# Reading a nanobody interface: an anti-sigma factor antagonist

The target is an anti-sigma factor antagonist from Alphaproteobacteria, possibly one domain of it. Its site spans helices and neighboring loops, mixing hydrophobic, polar and charged residues.

Target sequence: MDIERLEIDGVSVAAPVGRVDSNTARELETVLVPLFDEAKAIAVDFERLTYISSAGLRVVLIAAKLSKAKNVPLALSGLSQPVREVFQISGFAKLFAIHDNRAQAVAALAKS

Starting nanobody: EVQLVESGGGLVQAGGSLRLSCAASGFISRILFVDWYRQAPGKQRVVVASIDSGGITDYSNSVKGRFTISRDNAKNTVYLQMNSLKPEDTAVYYCAAVARTSPEVPSESYWGQGTQVTVSS

Structure prediction before any mutation:
Amino acid sequence: MDIERLEIDGVSVAAPVGRVDSNTARELETVLVPLFDEAKAIAVDFERLTYISSAGLRVVLIAAKLSKAKNVPLALSGLSQPVREVFQISGFAKLFAIHDNRAQAVAALAKS
Amino acid sequence: EVQLVESGGGLVQAGGSLRLSCAASGFISRILFVDWYRQAPGKQRVVVASIDSGGITDYSNSVKGRFTISRDNAKNTVYLQMNSLKPEDTAVYYCAAVARTSPEVPSESYWGQGTQVTVSS
Repeated sequence: MDIERLEIDGVSVAAPVGRVDSNTARELETVLVPLFDEAKAIAVDFERLTYISSAGLRVVLIAAKLSKAKNVPLALSGLSQPVREVFQISGFAKLFAIHDNRAQAVAALAKS
Repeated sequence: EVQLVESGGGLVQAGGSLRLSCAASGFISRILFVDWYRQAPGKQRVVVASIDSGGITDYSNSVKGRFTISRDNAKNTVYLQMNSLKPEDTAVYYCAAVARTSPEVPSESYWGQGTQVTVSS
């Protein structure tokens, strides 16, 4: 699994490509968790994500808890309709600032 | 209080089969995912199989083709059928779920206590 990484306007962006499943969830976790000790704000862009398993959702939950515990703002963007439905059913939509695209997520995080 | 209880572990010879069960109890509004994890001695706990509420399954490459995850909604039970077992499958197997206890709260993670699987050569 490839994870694009960049910094835009002081916001650390991580953008996983393809599937977050039983074989790749650890890779996403290894990228995201350290960012909460380094970055001022974090955006995770799911635009190129085609699938997320429960192992992937556990990583997203870990990120939400770290954002709150360390006061590092976290936003998500680019959720496909199937992923968006999972977030609605799970109640995750109430845990995150969710934007349509990366630019909106970065803009919201930068103005804080 | 949500509880997950694993059963079906044991000692089996290489090439054999076991079927693990994970029974969920307590008040559960919705189960979104159920996973099987395993932890070999001295190793990190890793996911080997998952099944979502729509029946979509996902497997690690180490078990794909040999293990099958399934569920019985009437019994709130998830199974892991393990075939063609190898000594490297020796581990404690944990059931884990992402579930909601009510429509008003977000989902949380729940874990069982684990069941030992030992595969002898």

All structures and binding effects here are computed, not measured. Numbering is sequential along each chain, without an antibody scheme. Mutations are always in the nanobody, and each variant is made from and compared with the reference, the best design so far.

## 1. S50V

Problem: Ser50 in CDR2 grazes target Ser22, Ser53 and Ser54. What does valine do here?

Solution: Predicted affinity is about the same, so the reference stays. Valine only brushes target Ser22 and Ser54, probably adding little packing.

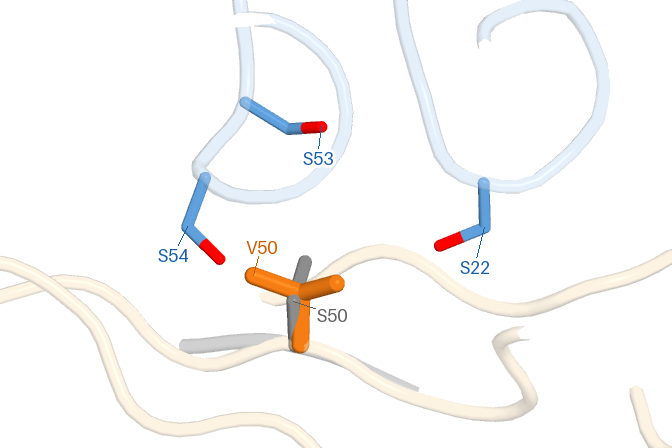
S50V, with the old side chain gray, the new one orange, and target Ser22, Ser53 and Ser54 blue. These views use one predicted model apiece and draw its polar contacts as dashes; the description keeps to bonds found in a majority of the models.

## 2. P106R

Problem: Pro106 in CDR3 rests against target Leu95. How does arginine compare?

Solution: Predicted affinity falls sharply, and no reliable complex emerges. A flexible, charged side chain may suit this hydrophobic spot poorly.

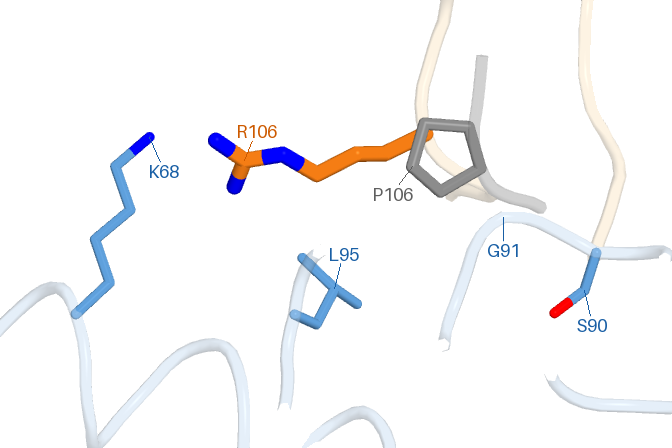
P106R with target Lys68, Ser90, Gly91 and Leu95.

## 3. S107Y

Problem: Ser107 in CDR3 sits against target Ser90, hydrogen-bonding to its backbone through both backbone and side chain. What happens with tyrosine?

Solution: The variant is predicted to bind worse. Its placement is uncertain, but the ring may be too bulky where two backbones meet.

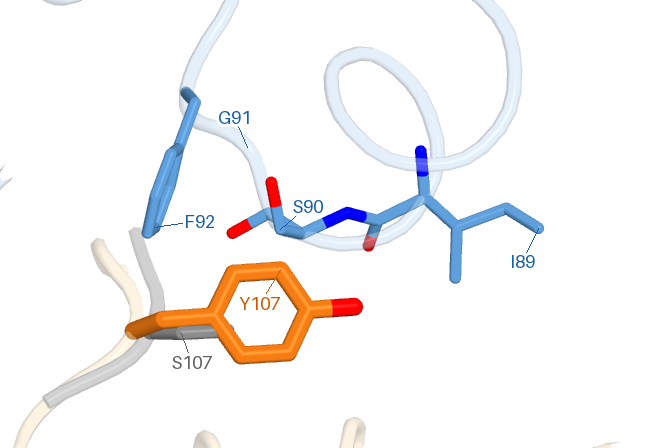
S107Y with target Ile89, Ser90, Gly91 and Phe92.

## 4. S107A

Problem: What if the same Ser107, beside target Ser90, becomes alanine?

Solution: Predicted affinity rises, making this the new reference. Alanine keeps the packing and backbone-to-backbone bond with target Ser90. The hydroxyl's bond appears dispensable, perhaps because it does not repay the cost of shedding water.

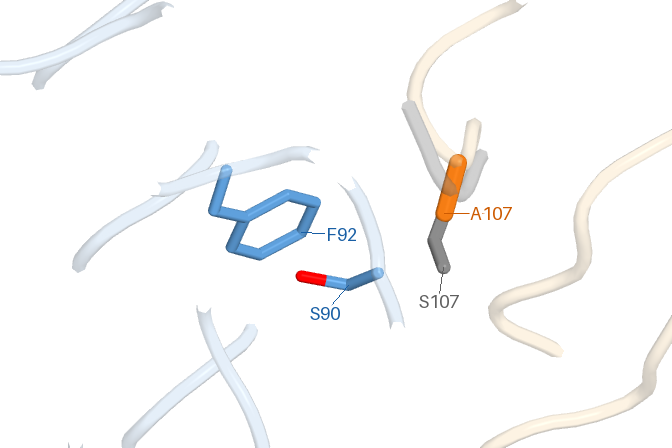
S107A with target Ser90 and Phe92.

## 5. R100P

Problem: Arg100 in CDR3 hydrogen-bonds to the backbone of target Ile89 and lies against target Ser90. How does proline fare?

Solution: Predicted affinity falls. Proline merely skims target Ser90 and cannot donate a hydrogen bond, a likely reason for the loss.

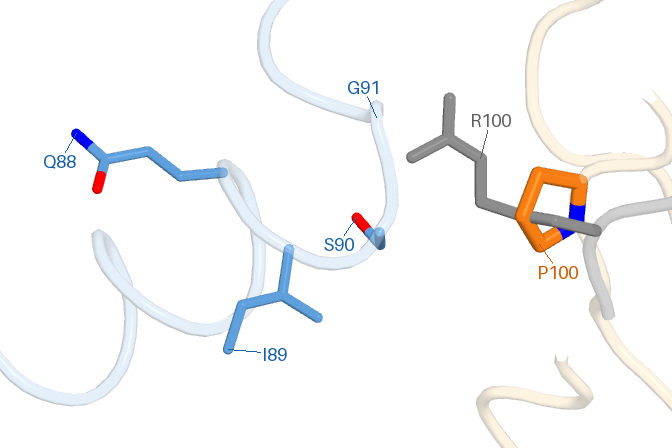
R100P with target Gln88 through Gly91.

## 6. P106N

Problem: Pro106 now contacts target Gly91 and Leu95. What does asparagine change?

Solution: This variant is predicted to bind worse. Asparagine still meets target Leu95, but binder Ala107 loses its hold on target Ser90, and binder Leu32 leaves target Ile89. Proline's rigidity probably helps position the loop.

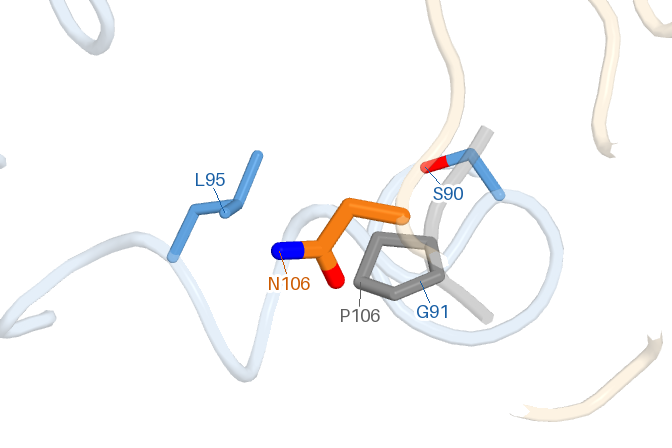
P106N with target Ser90, Gly91 and Leu95.

## 7. R100F

Problem: What follows when phenylalanine replaces Arg100 beside target Ile89 and Ser90?

Solution: Predicted affinity falls steeply, with no dependable binding arrangement. The ring cannot supply arginine's hydrogen bond, and its rigid bulk may also crowd the target backbone.

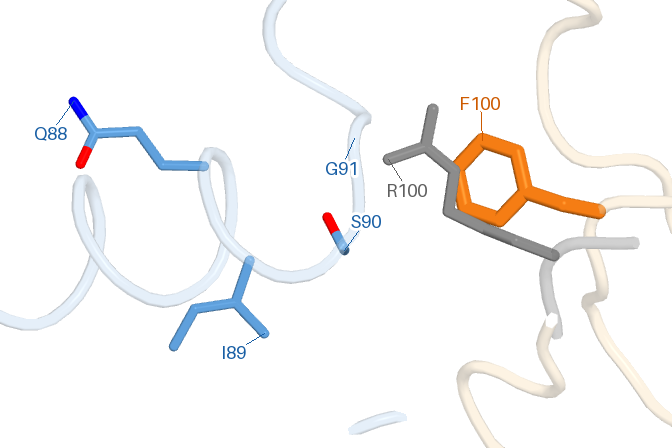
R100F with target Gln88 through Gly91.

## 8. F33L

Problem: Phe33 in CDR1 leans on Ser54 and Leu57 of a target helix. How does the smaller leucine compare?

Solution: Predicted affinity falls. Leucine reaches both residues, but packing disappears between binder Arg30 and target Ile89, and between binder Ala107 and target Ser90. The larger ring may help seat the whole nanobody.

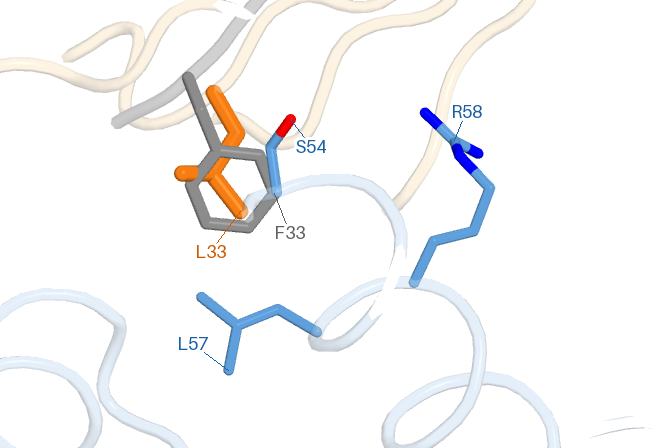
F33L with target Ser54, Leu57 and Arg58.

## 9. R100A

Problem: Arg100 reaches target Ile89 and Ser90. What if it is shortened to alanine?

Solution: The nanobody is predicted to bind worse. Alanine makes no lasting target contact, and binder Leu32 loses target Ile89. New packing between binder Val98 and target Arg58 apparently cannot compensate.

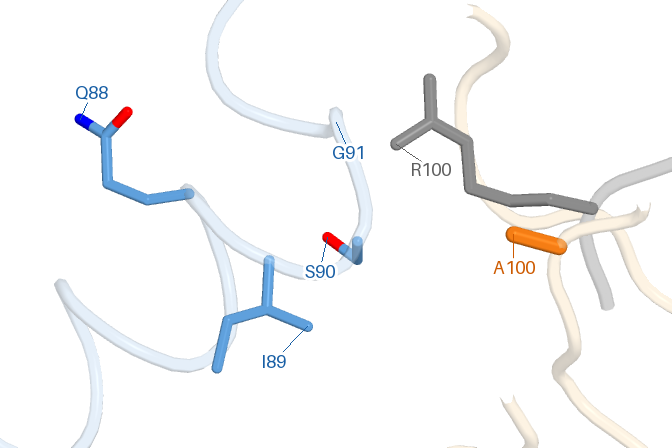
R100A with target Gln88 through Gly91.

## 10. S50Q+A96E

Problem: Ser50 now hydrogen-bonds to target Ser54, while Ala96 in CDR3 grazes target Arg58. What do glutamine and glutamate do together?

Solution: Predicted affinity falls greatly, and the complex cannot be modelled with confidence. Either longer side chain could crowd the interface, but their effects cannot be separated.

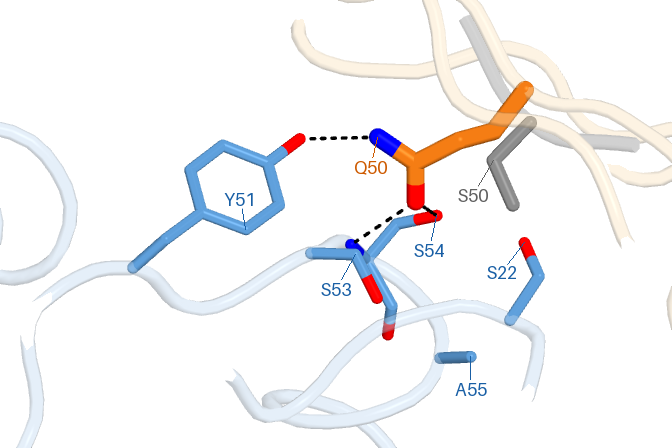
S50Q with target Ser22, Tyr51, Ser53, Ser54 and Ala55.

## 11. D35L+R100Y

Problem: Asp35 in CDR1 hydrogen-bonds to target Ser54 and forms a salt bridge with target Arg58. Arg100 contacts target Ile89 and Ser90. How do leucine and tyrosine fare in their places?

Solution: This variant is predicted to bind far worse, and its orientation is unclear. Losing the salt bridge is a plausible cause, though a ring at position 100 was also costly alone.

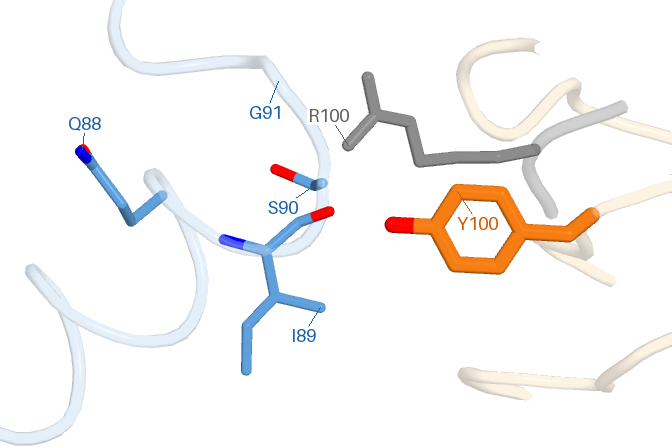
R100Y with target Gln88 through Gly91.

## 12. R100N

Problem: What happens when Arg100, bonded to the backbone of target Ile89, becomes asparagine?

Solution: Predicted affinity holds roughly steady, and the reference keeps arginine. Asparagine bonds to the backbone of target Ser90 instead, although binder Leu32 loses target Ile89. Hydrogen bonding seems to matter more here than positive charge.

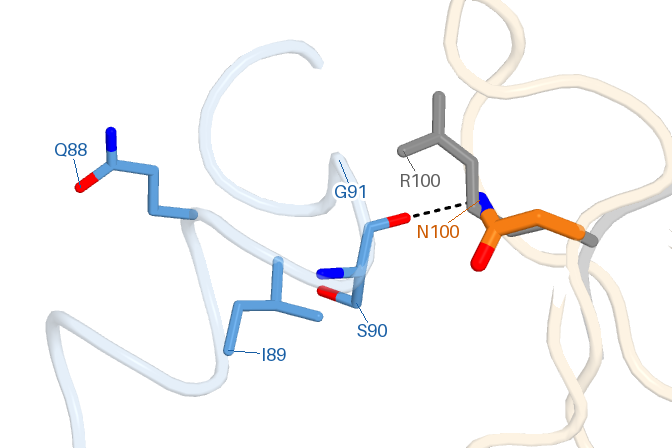
R100N with target Gln88 through Gly91.

## 13. F33Q

Problem: Phe33 lies against target Ser54 and Leu57. What does glutamine do there?

Solution: Predicted affinity falls, leaving no trustworthy placement. A polar amide is probably a poor substitute for a ring against hydrophobic target Leu57.

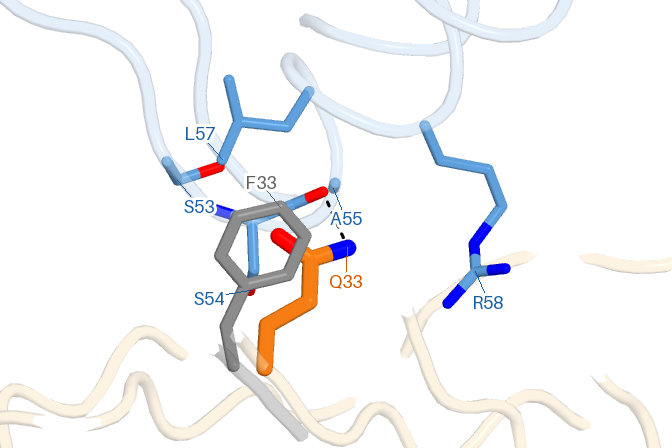
F33Q with target Ser54, Leu57 and Arg58.

## 14. D35I

Problem: Asp35 pairs with target Ser54 and Arg58. How does isoleucine compare?

Solution: The variant is predicted to bind much worse, without a well-defined complex. Isoleucine can form neither polar interaction, so it likely leaves the charge of target Arg58 poorly balanced.

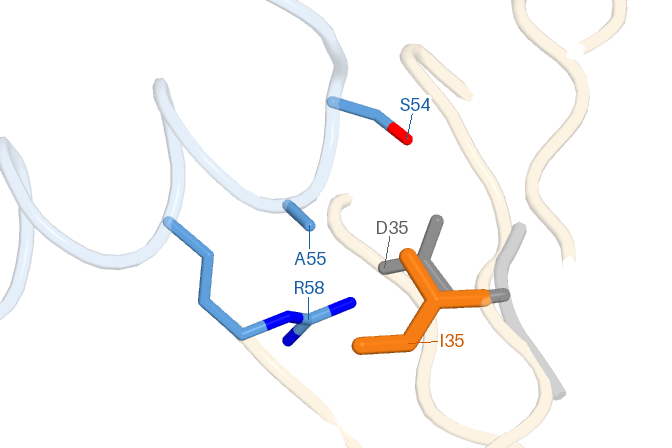
D35I with target Ser54, Ala55 and Arg58.

## 15. V98L

Problem: Val98 in CDR3 lightly contacts target Arg58 and Phe92. What does leucine change?

Solution: Predicted affinity rises, and V98L joins S107A in the reference. Leucine nestles against target Leu57 and Phe92. Its extra carbon probably lets it cover hydrophobic surface that valine hardly reaches.

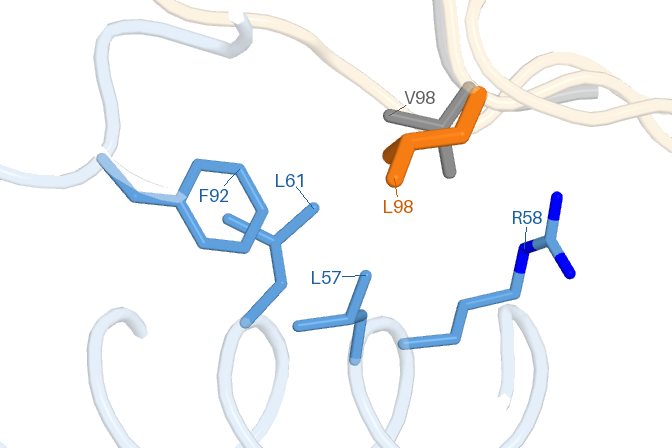
V98L with target Leu57, Arg58, Leu61 and Phe92.

## 16. G54K+R100I

Problem: Gly54 in CDR2 has no consistent target contact. Arg100 holds target Ile89 and Ser90, near the like charge of target Lys94. What do lysine and isoleucine do together?

Solution: Predicted affinity falls. Binder Lys54 finds no steady partner, while isoleucine touches target Ser90 without hydrogen bonding. The lost bond may outweigh any relief of repulsion, though neither mutation is tested alone.

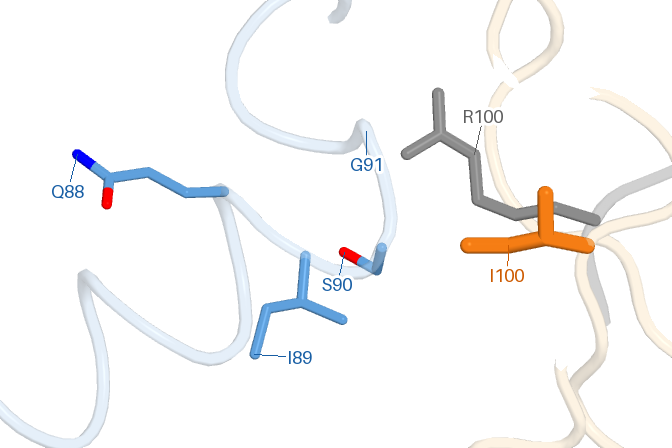
R100I with target Gln88 through Gly91.

## 17. D35N+R100Q

Problem: Asp35 engages target Ser54 and Arg58, and Arg100 engages target Ile89 and Ser90. What if both become neutral amides?

Solution: Predicted affinity falls sharply, and the binding geometry is unresolved. Losing the negative charge at position 35 is a suspect consistent with D35I, but glutamine may contribute too.

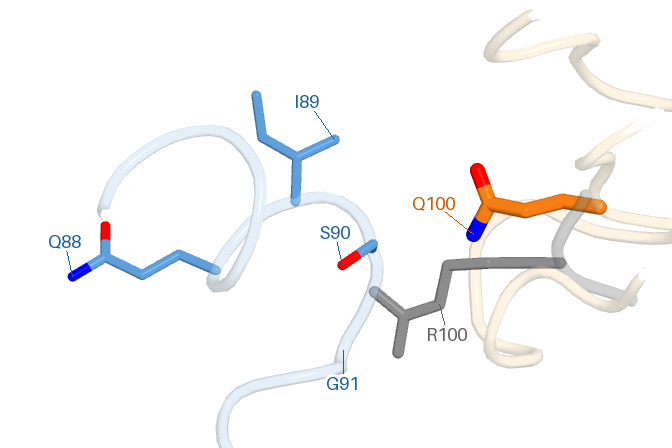
R100Q with target Gln88 through Gly91.

## 18. V34M+G54K

Problem: Neither Val34 in CDR1 nor Gly54 in CDR2 steadily touches the target. How do methionine and lysine fare?

Solution: The variant is predicted to bind better and becomes the reference. Neither new residue makes a lasting target contact, so contacts do not explain the gain, and neither mutation can take sole credit.

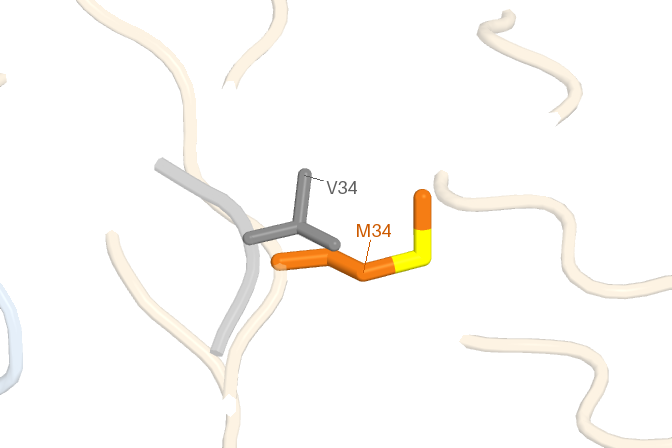
V34M, with no target residue near enough to draw.

## What this target wants from a binder

The best design is V34M+G54K+V98L+S107A. It has a confidently modelled interface and is predicted to bind far better than the start.

Final sequence: EVQLVESGGGLVQAGGSLRLSCAASGFISRILFMDWYRQAPGKQRVVVASIDSKGITDYSNSVKGRFTISRDNAKNTVYLQMNSLKPEDTAVYYCAALARTSPEVPAESYWGQGTQVTVSS

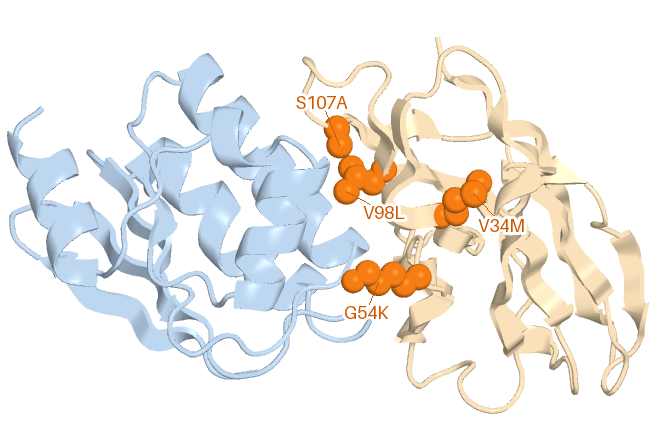
The final complex, with the target pale blue, the binder pale orange and the mutated side chains as orange spheres.

At the target helix carrying Ser54, Leu57 and Arg58, the predictions favor a negative charge beside hydrophobic packing. Binder Asp35 pairs with target Arg58, which also hydrogen-bonds to binder Tyr37, Ser109 and the Ala97 backbone. Binder Phe33 covers target Leu57, and binder Leu98 spans target Leu57 and Phe92.

Along target Ile89 through Leu95, they favor a close-fitting CDR3: a hydrogen-bond donor such as arginine or asparagine at position 100, rigid proline at 106 and small alanine at 107. Binder Met34 and Lys54 are favored as a pair, for unclear reasons.

The predictions argue against hydrophobic replacements for binder Asp35, smaller or polar ones for Phe33, nonpolar side chains at 100, giving up Pro106, bulk at 107, and the S50Q+A96E combination.